# A nanobody against 2-amino-thiazoline-4-carboxylic acid hydrolase

Target, the hydrolase from Pseudomonadota: MAASSPAGKDIEVTQQGHDKELPTLTRRRIQAEVIGPIYAEMVAAIGEEKAQAILDAAIRKAAVAEGKHFAALAPGGVTSMADFIKLYDLWTHDGALEIEVLEASDTTFNFDVTRCRYAESYREMGLGQIGHLMSCNRDGTFCQGYDPNIQLDRKQTIMAGAPRCTFRYSYKSEAE

Starting nanobody: EVQLVESGGGLVQAGGSLRLSCVASGISEFSLAHAWYRQPPGNERDWVATIAYDEIEQADSVKGRFTVSRDNAKNTLYLQMNSLEPEDTATYYCWDISGDIWGQGTLVTVSS

Backbone model:
Amino acid sequence: MAASSPAGKDIEVTQQGHDKELPTLTRRRIQAEVIGPIYAEMVAAIGEEKAQAILDAAIRKAAVAEGKHFAALAPGGVTSMADFIKLYDLWTHDGALEIEVLEASDTTFNFDVTRCRYAESYREMGLGQIGHLMSCNRDGTFCQGYDPNIQLDRKQTIMAGAPRCTFRYSYKSEAE
Amino acid sequence: EVQLVESGGGLVQAGGSLRLSCVASGISEFSLAHAWYRQPPGNERDWVATIAYDEIEQADSVKGRFTVSRDNAKNTLYLQMNSLEPEDTATYYCWDISGDIWGQGTLVTVSS
């Protein structure tokens, strides 16, 4: 049936804009659906220790590459703590992480995560034992790609069973 | 079917030590017990410490006093508790991080 010519149906809505990126939480769930079975096969073939080492190495490399990608998108090719703080919406979007900010400045981004839907998703999928490898280990290594002067110190994670994650990012700018 | 069984709890005077054990049974290709929690009387369950892969995380309240370790050959998770204080009185549980499975708990009472 051809579209009618009434005024409301003659209006074509064309959106100028970017392809909408999948939310990070959705991307991690999709990735986990494939990583889980692969991990199980690796454990059966080479044991848990080697399987986890391979997974950890692969995810850390992916995090560095992602960091480099976003650094290349920075205006003028210049990264900063302030821009990193703004970029962090990629992981908190739609409440995927609920956070309590303790300090945010040009050299410091300290916050606690009080709810982590990445951890909830992995546990629902029966993948809690590799959740830290699939997500949490990305956080510091992302910075290696994005801006290696940004360093993470995090001593507790919800993924590992703590009541909150204790994120302490600092900018280590040294004149050399 | 996986079961977690804690043992080693008891009555100890302040300043004393205990070692808790958690044995996983029901055979798995993985070690299932990775973490300890505790529930003080009349309170919610609190996270104590986790050992997973090559990483240890622990609550600030027990740092320097408690040590988590694992013997994979025996499929056993340990919690060494030193310098015990009355505030450490609780039922201690081990927890399977992958399947959200809990043990039945072992009671630790620290008298002053």
């Amino acid at each position: 049936m051809a579209a009618s010519s009434p005024a409301g149906k003659d209006i074509e809505v064309t959106q100028q804009g970017h392809d909408k990126e999948l939310p990070t939480l959705t991307r991690r769930r999709i990735q986990a659906e494939v990583i889980g079975p692969i991990y199980a096969e690796m454990v059966a073939a080479i044991g848990e220790e080697k399987a986890q080492a391979i997974l950890d190495a692969a995810i850390r490399k992916a995090a560095v590459a992602e960091g480099k990608h976003f650094a290349a998108l920075a205006p003028g090719g210049v990264t900063s703590m302030a821009d990193f703080i703004k970029l962090y919406d990629l992981w908190t979007h739609d409440g995927a992480l609920e956070i309590e900010v303790l300090e945010a400045s040009d050299t410091t981004f300290n916050f606690d995560v009080t709810r982590c839907r990445y951890a909830e998703s992995y546990r629902e999928m029966g993948l809690g034992q590799i959740g830290h490898l699939m997500s949490c280990n990305r956080d510091g290594t992302f910075c290696q790609g994005y801006d290696p002067n940004i360093q993470l110190d995090r001593k507790q994670t919800i993924m590992a069973g703590a009541p909150r994650c204790t994120f302490r990012y600092s900018y280590k700018s040294e004149a050399e | 079917e996986v079961q977690l069984v804690e043992s080693g709890g008891g009555l100890v005077q302040a300043g004393g030590s205990l070692r808790l054990s958690c044995v996983a049974s029901g055979i798995s290709e993985f070690s299932l017990a990775h973490a300890w929690y505790r529930q003080p009387p009349g309170n919610e369950r609190d996270w104590v410490a986790t050992i997973a892969y090559d990483e240890i995380e622990q609550a600030d309240s027990v740092k320097g006093r408690f040590t988590v370790s694992r013997d994979n050959a025996k499929n056993t998770l340990y919690l060494q508790m030193n310098s015990l204080e009355p505030e450490d009185t609780a039922t201690y549980y081990c927890w399977d991080i992958s399947g959200d499975i809990w043990g039945q708990g072992t009671l630790v009472t620290v008298s002053s």

The site combines target helices, which carry Glu48, Gln52, Asp56 and His132, with loops around Gln129 and from Lys155 to Pro163. The nanobody meets it with all three CDRs and with framework residues Tyr37 and Trp47. Numbering is sequential along each chain, not an antibody scheme.

All structures and outcomes here come from computational predictions of the interface, not from measurements. Each step applies changes to the baseline, the best design so far.

## The CDRs along the helices and loops

Step 1 makes F30L, Y53R and S98N. Binder Phe30 packs on target Val43 and Glu48, Tyr53 on Gln52, Ala53, Asp56 and Leu133, and Ser98 on Gln129. Predicted binding is reduced. The variant has no reliable pose, so its contacts are unknown. Removing two aromatic rings may cost packing, but no single change can be blamed.

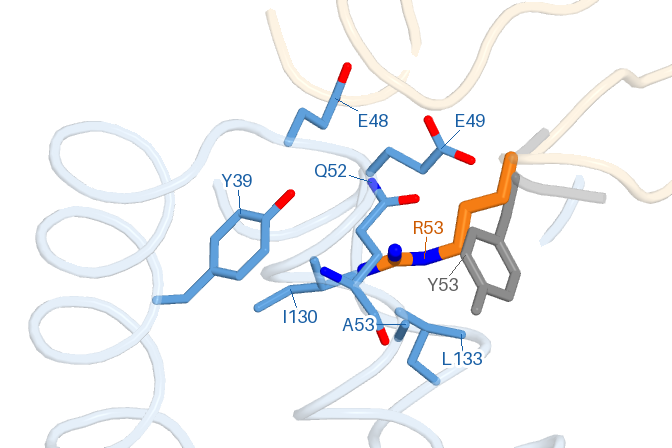
Y53R overlaid on the baseline pose near target Gln52, Ala53 and Leu133, with the old side chain gray, the new one orange and target residues blue. These views use one predicted model apiece and draw its polar contacts as dashes; the text follows the consensus of the predictions, so the two can differ.

Step 2 combines T50V, E55R and Q58Y. Binder Thr50 packs on target Ala160 and hydrogen-bonds to its backbone, Glu55 grazes His132 and Asn137, and the Gln58 backbone bonds to Gln156. Predicted affinity is lower, and the placement becomes uncertain. Valine matches threonine in shape but lacks the hydroxyl, so a lost hydrogen bond is one possible cause.

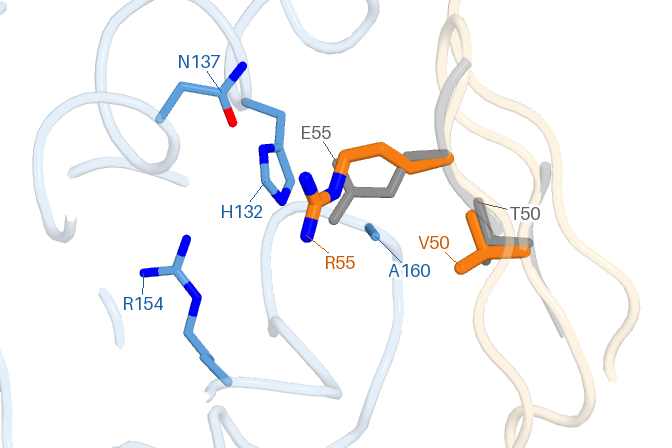
E55R and T50V overlaid on the baseline pose near target His132, Asn137, Arg154 and Ala160.

Step 3 tries T50L, E55S and A59Q. Binder Thr50 holds target Ala160, while Glu55 only skims His132 and Asn137, and Ala59 skims Gln156. The result is reduced predicted binding, without a dependable pose. Thr50 is the only one of the three with firm contacts, making its replacement the likeliest cause.

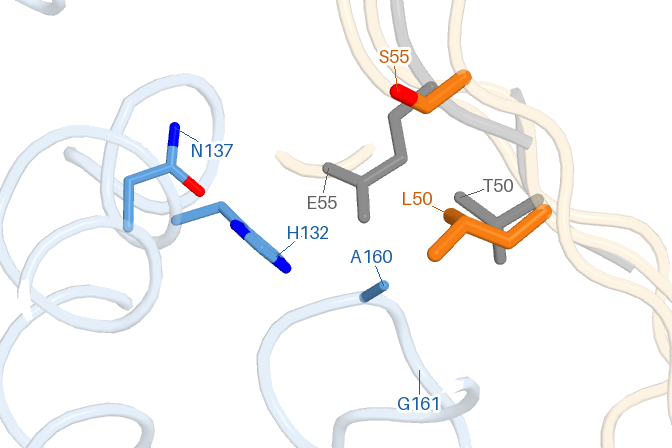
T50L and E55S overlaid on the baseline pose near target Ala160, Gly161, His132 and Asn137.

Step 4 introduces F30Y and S98Y, where binder Phe30 rests on target Val43 and Glu48, and Ser98 on Gln129. Predicted affinity comes out lower, and the complex cannot be modelled with confidence. Tyrosine may be too bulky at 98, though the added hydroxyl at 30 could also matter.

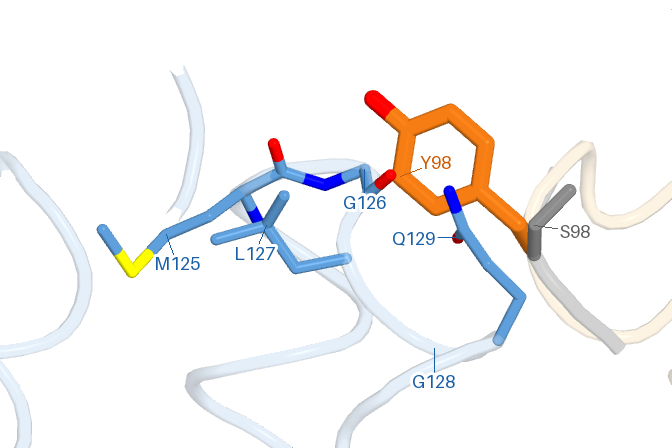
S98Y overlaid on the baseline pose beside target Met125 to Gln129.

Step 5 pairs E57Q with I97L. Binder Glu57 hydrogen-bonds to target His132 and to the side chain and backbone of Thr157, and packs on Gln156 and Thr157. Binder Ile97 packs on Gly128 and Ala160. Predicted binding is greatly improved, and both changes enter the baseline.

Gln57 keeps the hydrogen bonds and now packs on target Lys155 and Gln156, while Leu97 keeps Ala160 but leaves Gly128. A neutral amide can both donate and accept hydrogen bonds and is cheaper to bury than a carboxylate, which may suit this spot. The two changes' contributions cannot be separated.

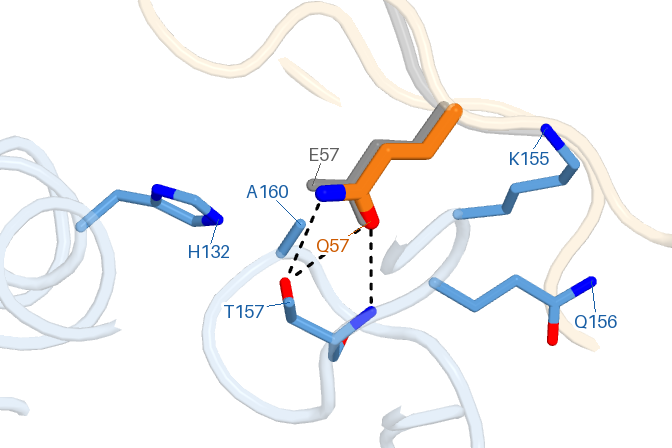
E57Q among target His132, Lys155, Gln156 and Thr157.

Step 6 makes S31T, A52M and Y53F. The backbone of binder Ser31 bonds to target Glu48, Ala52 has no lasting contact, and Tyr53 lies on Gln52, Asp56 and Leu133. Predicted affinity is higher, so all three are carried forward.

Met52 reaches target His132 and Ala160, plausibly filling space that alanine leaves empty. Phe53 packs on Gln52, Ala53 and Asp56, and binder Asp54 gains a hydrogen bond to Asn137. Thr31 only brushes Glu48, so CDR2 seems the likelier source of the gain.

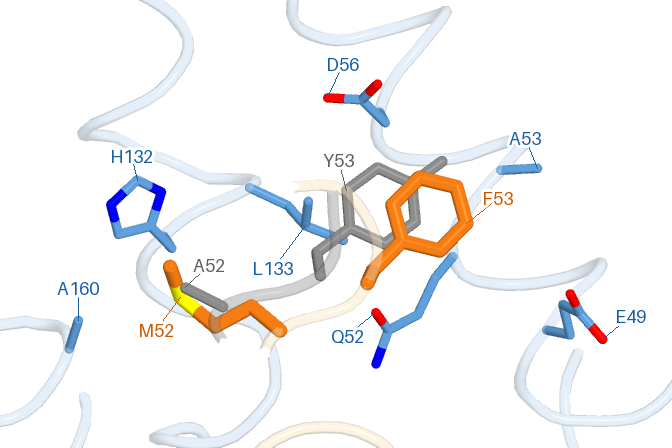
Y53F and A52M with target Gln52, Ala53, Asp56, His132 and Ala160.

## Around target Glu48, Ala160 and the 120s loop

Step 7 combines L32Y and T50M. Binder Leu32 packs on target Glu48, Glu49 and Gln52 and bonds to Glu48 through its backbone, while Thr50 bonds to Ala160. Predicted binding is sharply reduced, and no trustworthy pose emerges. Both replacements are larger, and methionine lacks the hydroxyl, so crowding or a lost bond could be responsible.

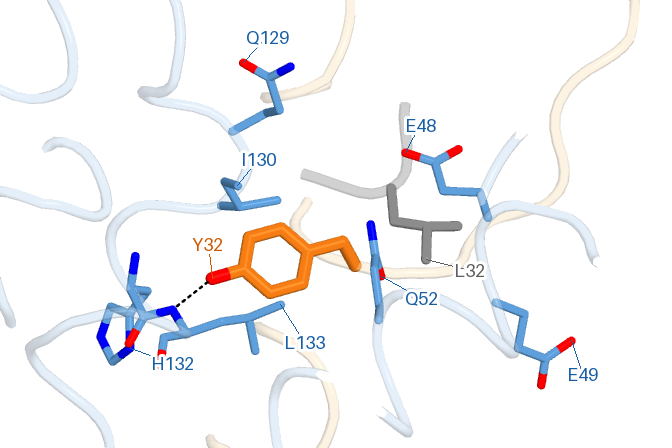
L32Y near target Glu48, Glu49 and Gln52.

Step 8 tries L32R and A33Q. Binder Leu32 sits against target Glu48, Glu49 and Gln52, and Ala33 makes glancing contact with Gln129. Predicted binding is essentially unchanged, and the baseline stays.

Arg32 forms a salt bridge with Glu48 and still packs on it and Gln52, but loses the backbone bond and the Glu49 contact. Gln33 packs on Gln129 and bonds to its backbone. The new polar contacts may simply offset those losses and the cost of shedding water.

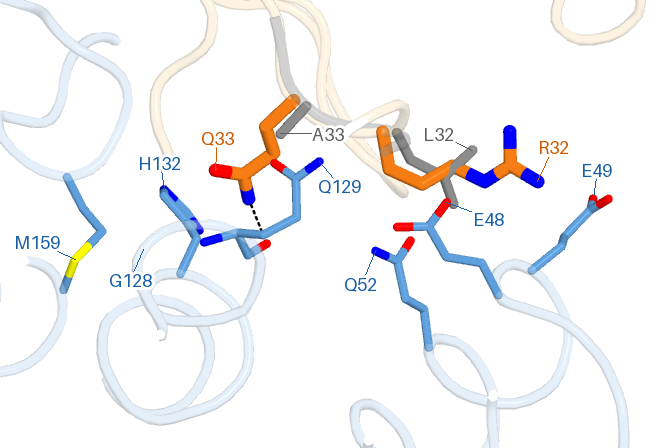
L32R and A33Q with target Glu48, Glu49, Gln52 and Gln129.

Step 9 introduces T50K and D54H. Binder Thr50 bonds to target Ala160. Binder Asp54, though close to the like-charged Asp56, forms a salt bridge with Arg60 and a hydrogen bond with Asn137. Predicted affinity is far lower, with no credible placement. Histidine cannot replace that salt bridge, and lysine puts a long, charged chain where a short, neutral one fitted. Either could explain the drop.

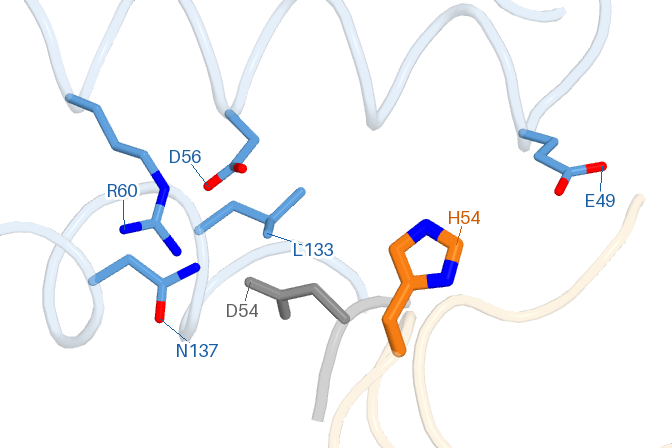
D54H overlaid on the baseline pose near target Asp56, Arg60 and Asn137.

Step 10 pairs L32E with E55S. Binder Leu32 contacts target Glu48, Glu49 and Gln52, and Glu55 lightly touches His132, Asn137 and Arg154. This time predicted binding is reduced.

Glu32 loses leucine's contacts and sits near the negative charge of target Glu49, where repulsion is likely. Ser55 makes no steady contact, and the backbone bond from binder Gln58 to Gln156 disappears.

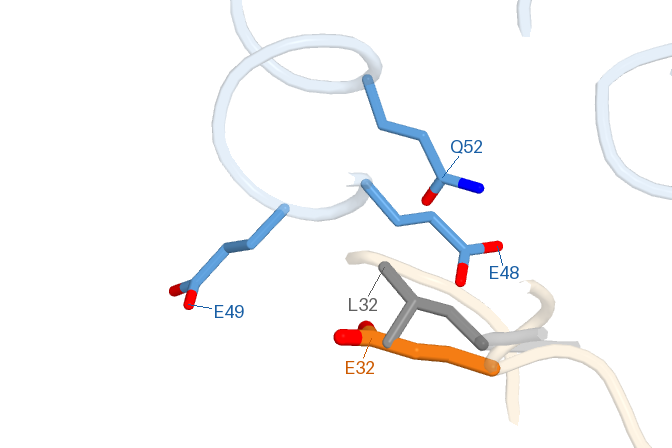
L32E beside target Glu48, Glu49 and Gln52.

Step 11 makes E55S and S98D. Binder Glu55 skims target His132, Asn137 and Arg154, and Ser98 packs on Gln129. Predicted affinity stays about level, and neither change is kept.

Asp98 packs on target Gly126 and Gly128 and bonds to the Gly128 backbone. Binder Trp95 and Leu97 gain contacts with Arg123, and Asp96 with Gln129. Ser55 is again out of contact, and the Gln58 bond is again lost. This points to L32E as the problem in step 10, unless Asp98 is masking a cost of Ser55.

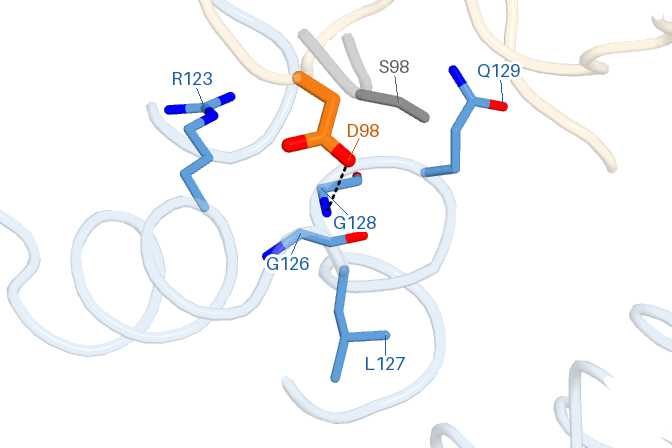
S98D beside target Arg123 and Gly126 to Gln129.

## CDR2 between the helices and the Thr157 loop

Step 12 combines T50Y and F53S. Binder Thr50 packs on and bonds to target Ala160, and Phe53 covers Gln52, Ala53 and Asp56. A large reduction in predicted binding follows.

Tyr50 still packs on Ala160 but loses the hydrogen bond, and Ser53 merely grazes Gln52. Binder Met52 shifts from His132 to Gln52 and Gln129, and Leu32 loses its Glu48 bond and Glu49 packing. A new bond from binder Trp47 to the Ala160 backbone apparently cannot make up for these losses.

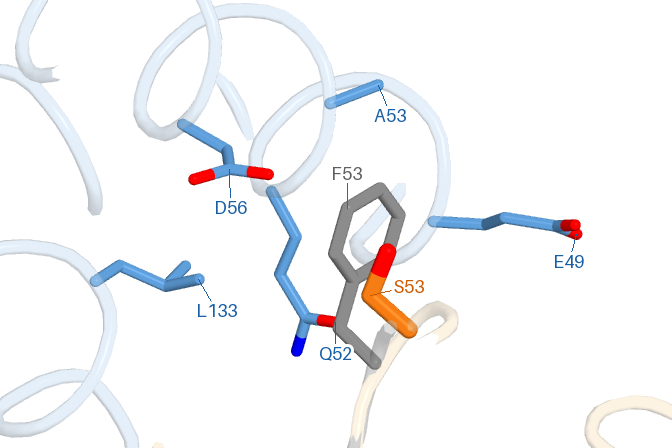
F53S facing target Gln52, Ala53, Asp56 and Leu133.

Step 13 tries Q57V and Q58S. Binder Gln57 bonds to target His132 and Thr157 and packs on Lys155 and Gln156, while the Gln58 backbone bonds to Gln156. Predicted affinity is much lower.

Val57 only brushes Lys155 and Ala160, and Ser58 has no stable contact. Binder Lys63 no longer sits near the like-charged Lys155, to little apparent benefit. The Gln58 bond also vanishes in step 11 without a net cost, so valine's inability to replace the Gln57 hydrogen bonds is the likelier cause.

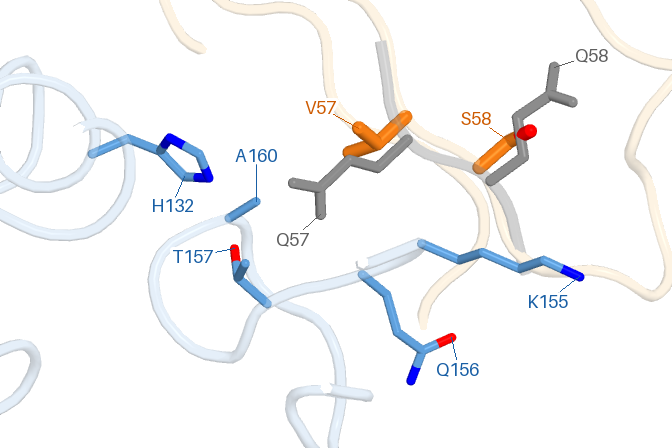
Q57V and Q58S near target His132, Lys155, Gln156 and Thr157.

Step 14 introduces M52T and E55L. Binder Met52 packs on target His132 and Ala160, and Glu55 is in faint contact with His132, Asn137 and Arg154. Predicted binding is reduced.

Thr52, like the original alanine, makes no steady contact and is probably too short. Leu55 packs on His132, but binder Gln57 loses its bond to that residue, and Leu32 loses its Glu48 bond and Glu49 packing. New Leu97 contacts with target Arg123 and Gln129 do not appear to compensate.

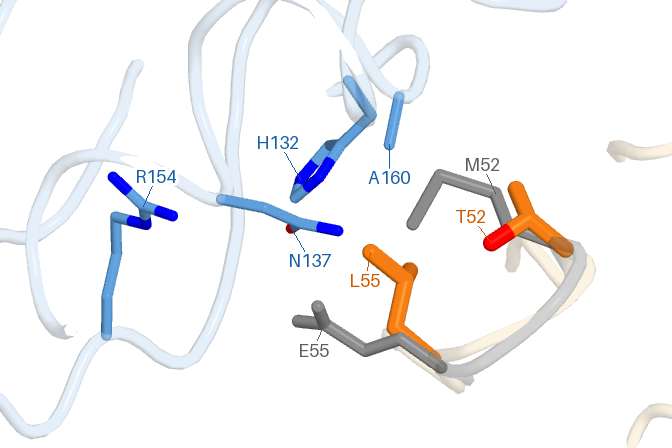
E55L and M52T with target His132, Asn137, Arg154 and Ala160.

## The CDR1 edge and its CDR2 partners

Step 15 pairs T31K with T50M. Binder Thr31 grazes target Glu48, and Thr50 bonds to the Ala160 backbone. Predicted affinity is far lower, and the pose is unresolved. T50M also features in the steep loss of step 7, which casts suspicion on it without clearing T31K.

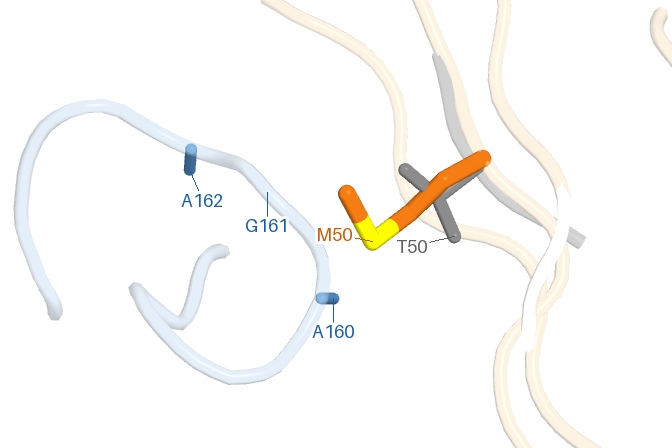
T50M overlaid on the baseline pose near target Ala160, Gly161 and Ala162.

Step 16 makes F30I and T31G. In this baseline, binder Phe30 and Thr31 each touch target Glu48 only lightly. Predicted binding is about unchanged, so the baseline stands. Ile30 still skims Glu48, and Gly31 skims Glu48 and Gln129, suggesting that neither old side chain contributes much here.

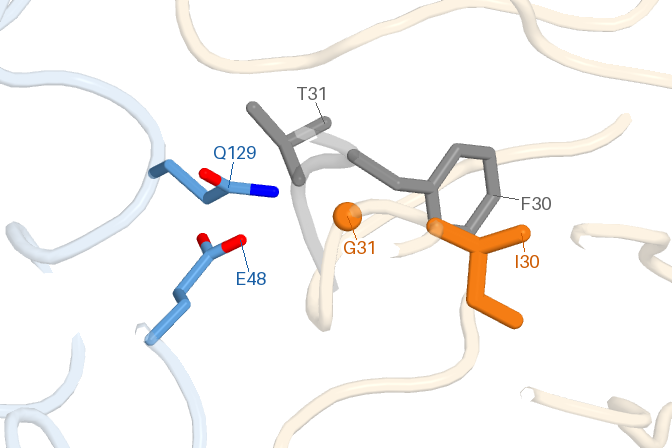
F30I and T31G near target Glu48 and Gln129.

Step 17 combines F30R and A59V. Binder Phe30 brushes target Glu48, and Ala59 brushes Gln156. Predicted binding is improved, and both changes are kept.

Arg30 only grazes Glu48 and Gln129, and Val59 has no steady contact, so their own contacts do not explain the gain. Binder Thr31 now packs on and hydrogen-bonds to Glu48 and bonds to Gln129 through its backbone, while Leu32 lets go of Glu48 and Glu49. CDR1 may be settling differently, perhaps helped by a positive charge near the acidic helix.

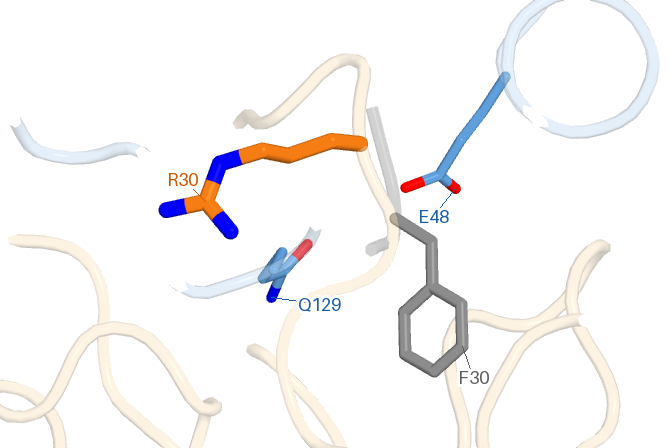
F30R near target Glu48 and Gln129.

## The whole interface

The best design carries F30R, S31T, A52M, Y53F, E57Q, A59V and I97L. Its predicted affinity is far higher than the starting nanobody's, and its interface is modelled with confidence.

Final nanobody: EVQLVESGGGLVQAGGSLRLSCVASGISERTLAHAWYRQPPGNERDWVATIMFDEIQQVDSVKGRFTVSRDNAKNTLYLQMNSLEPEDTATYYCWDLSGDIWGQGTLVTVSS

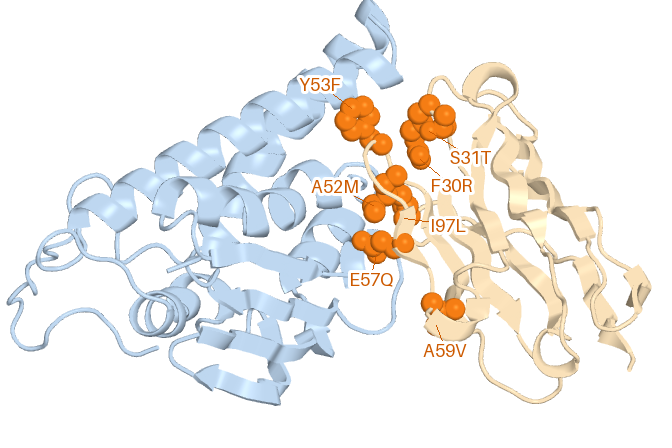
The final complex, with the target pale blue, the binder pale orange and side chains that differ from the start as orange spheres.

The predictions favor a binder that grips the target loop from Lys155 to Pro163. Binder Tyr37 bonds to the Gly161 backbone, Trp47 packs on Gln156 and Gly161 to Pro163, and Trp95 packs on Arg123 and Gly161, though none of these three is varied here. Position 50 appears to need threonine's small size and hydrogen bond to Ala160: every variant replacing it fares worse, albeit always alongside other changes. Position 57 favors a polar side chain that reaches His132 and Thr157, with glutamine preferred when paired with Leu97.

Toward the helices, the predictions favor a long hydrophobic residue at binder position 52 against His132 and Ala160, an aromatic ring at 53 over Gln52 to Asp56, and an acid at 54 facing Arg60 and Asn137. CDR1 is more tolerant, with Thr31 bonding to Glu48 and Arg30 alongside.

The modelled results argue against replacing binder Thr50, shortening 52 or 53, stripping the polar group from 57, or placing an acid at 32 beside target Glu48 and Glu49. Extra polar contacts at 32, 33 and 98 bring no net predicted gain in the combinations tried.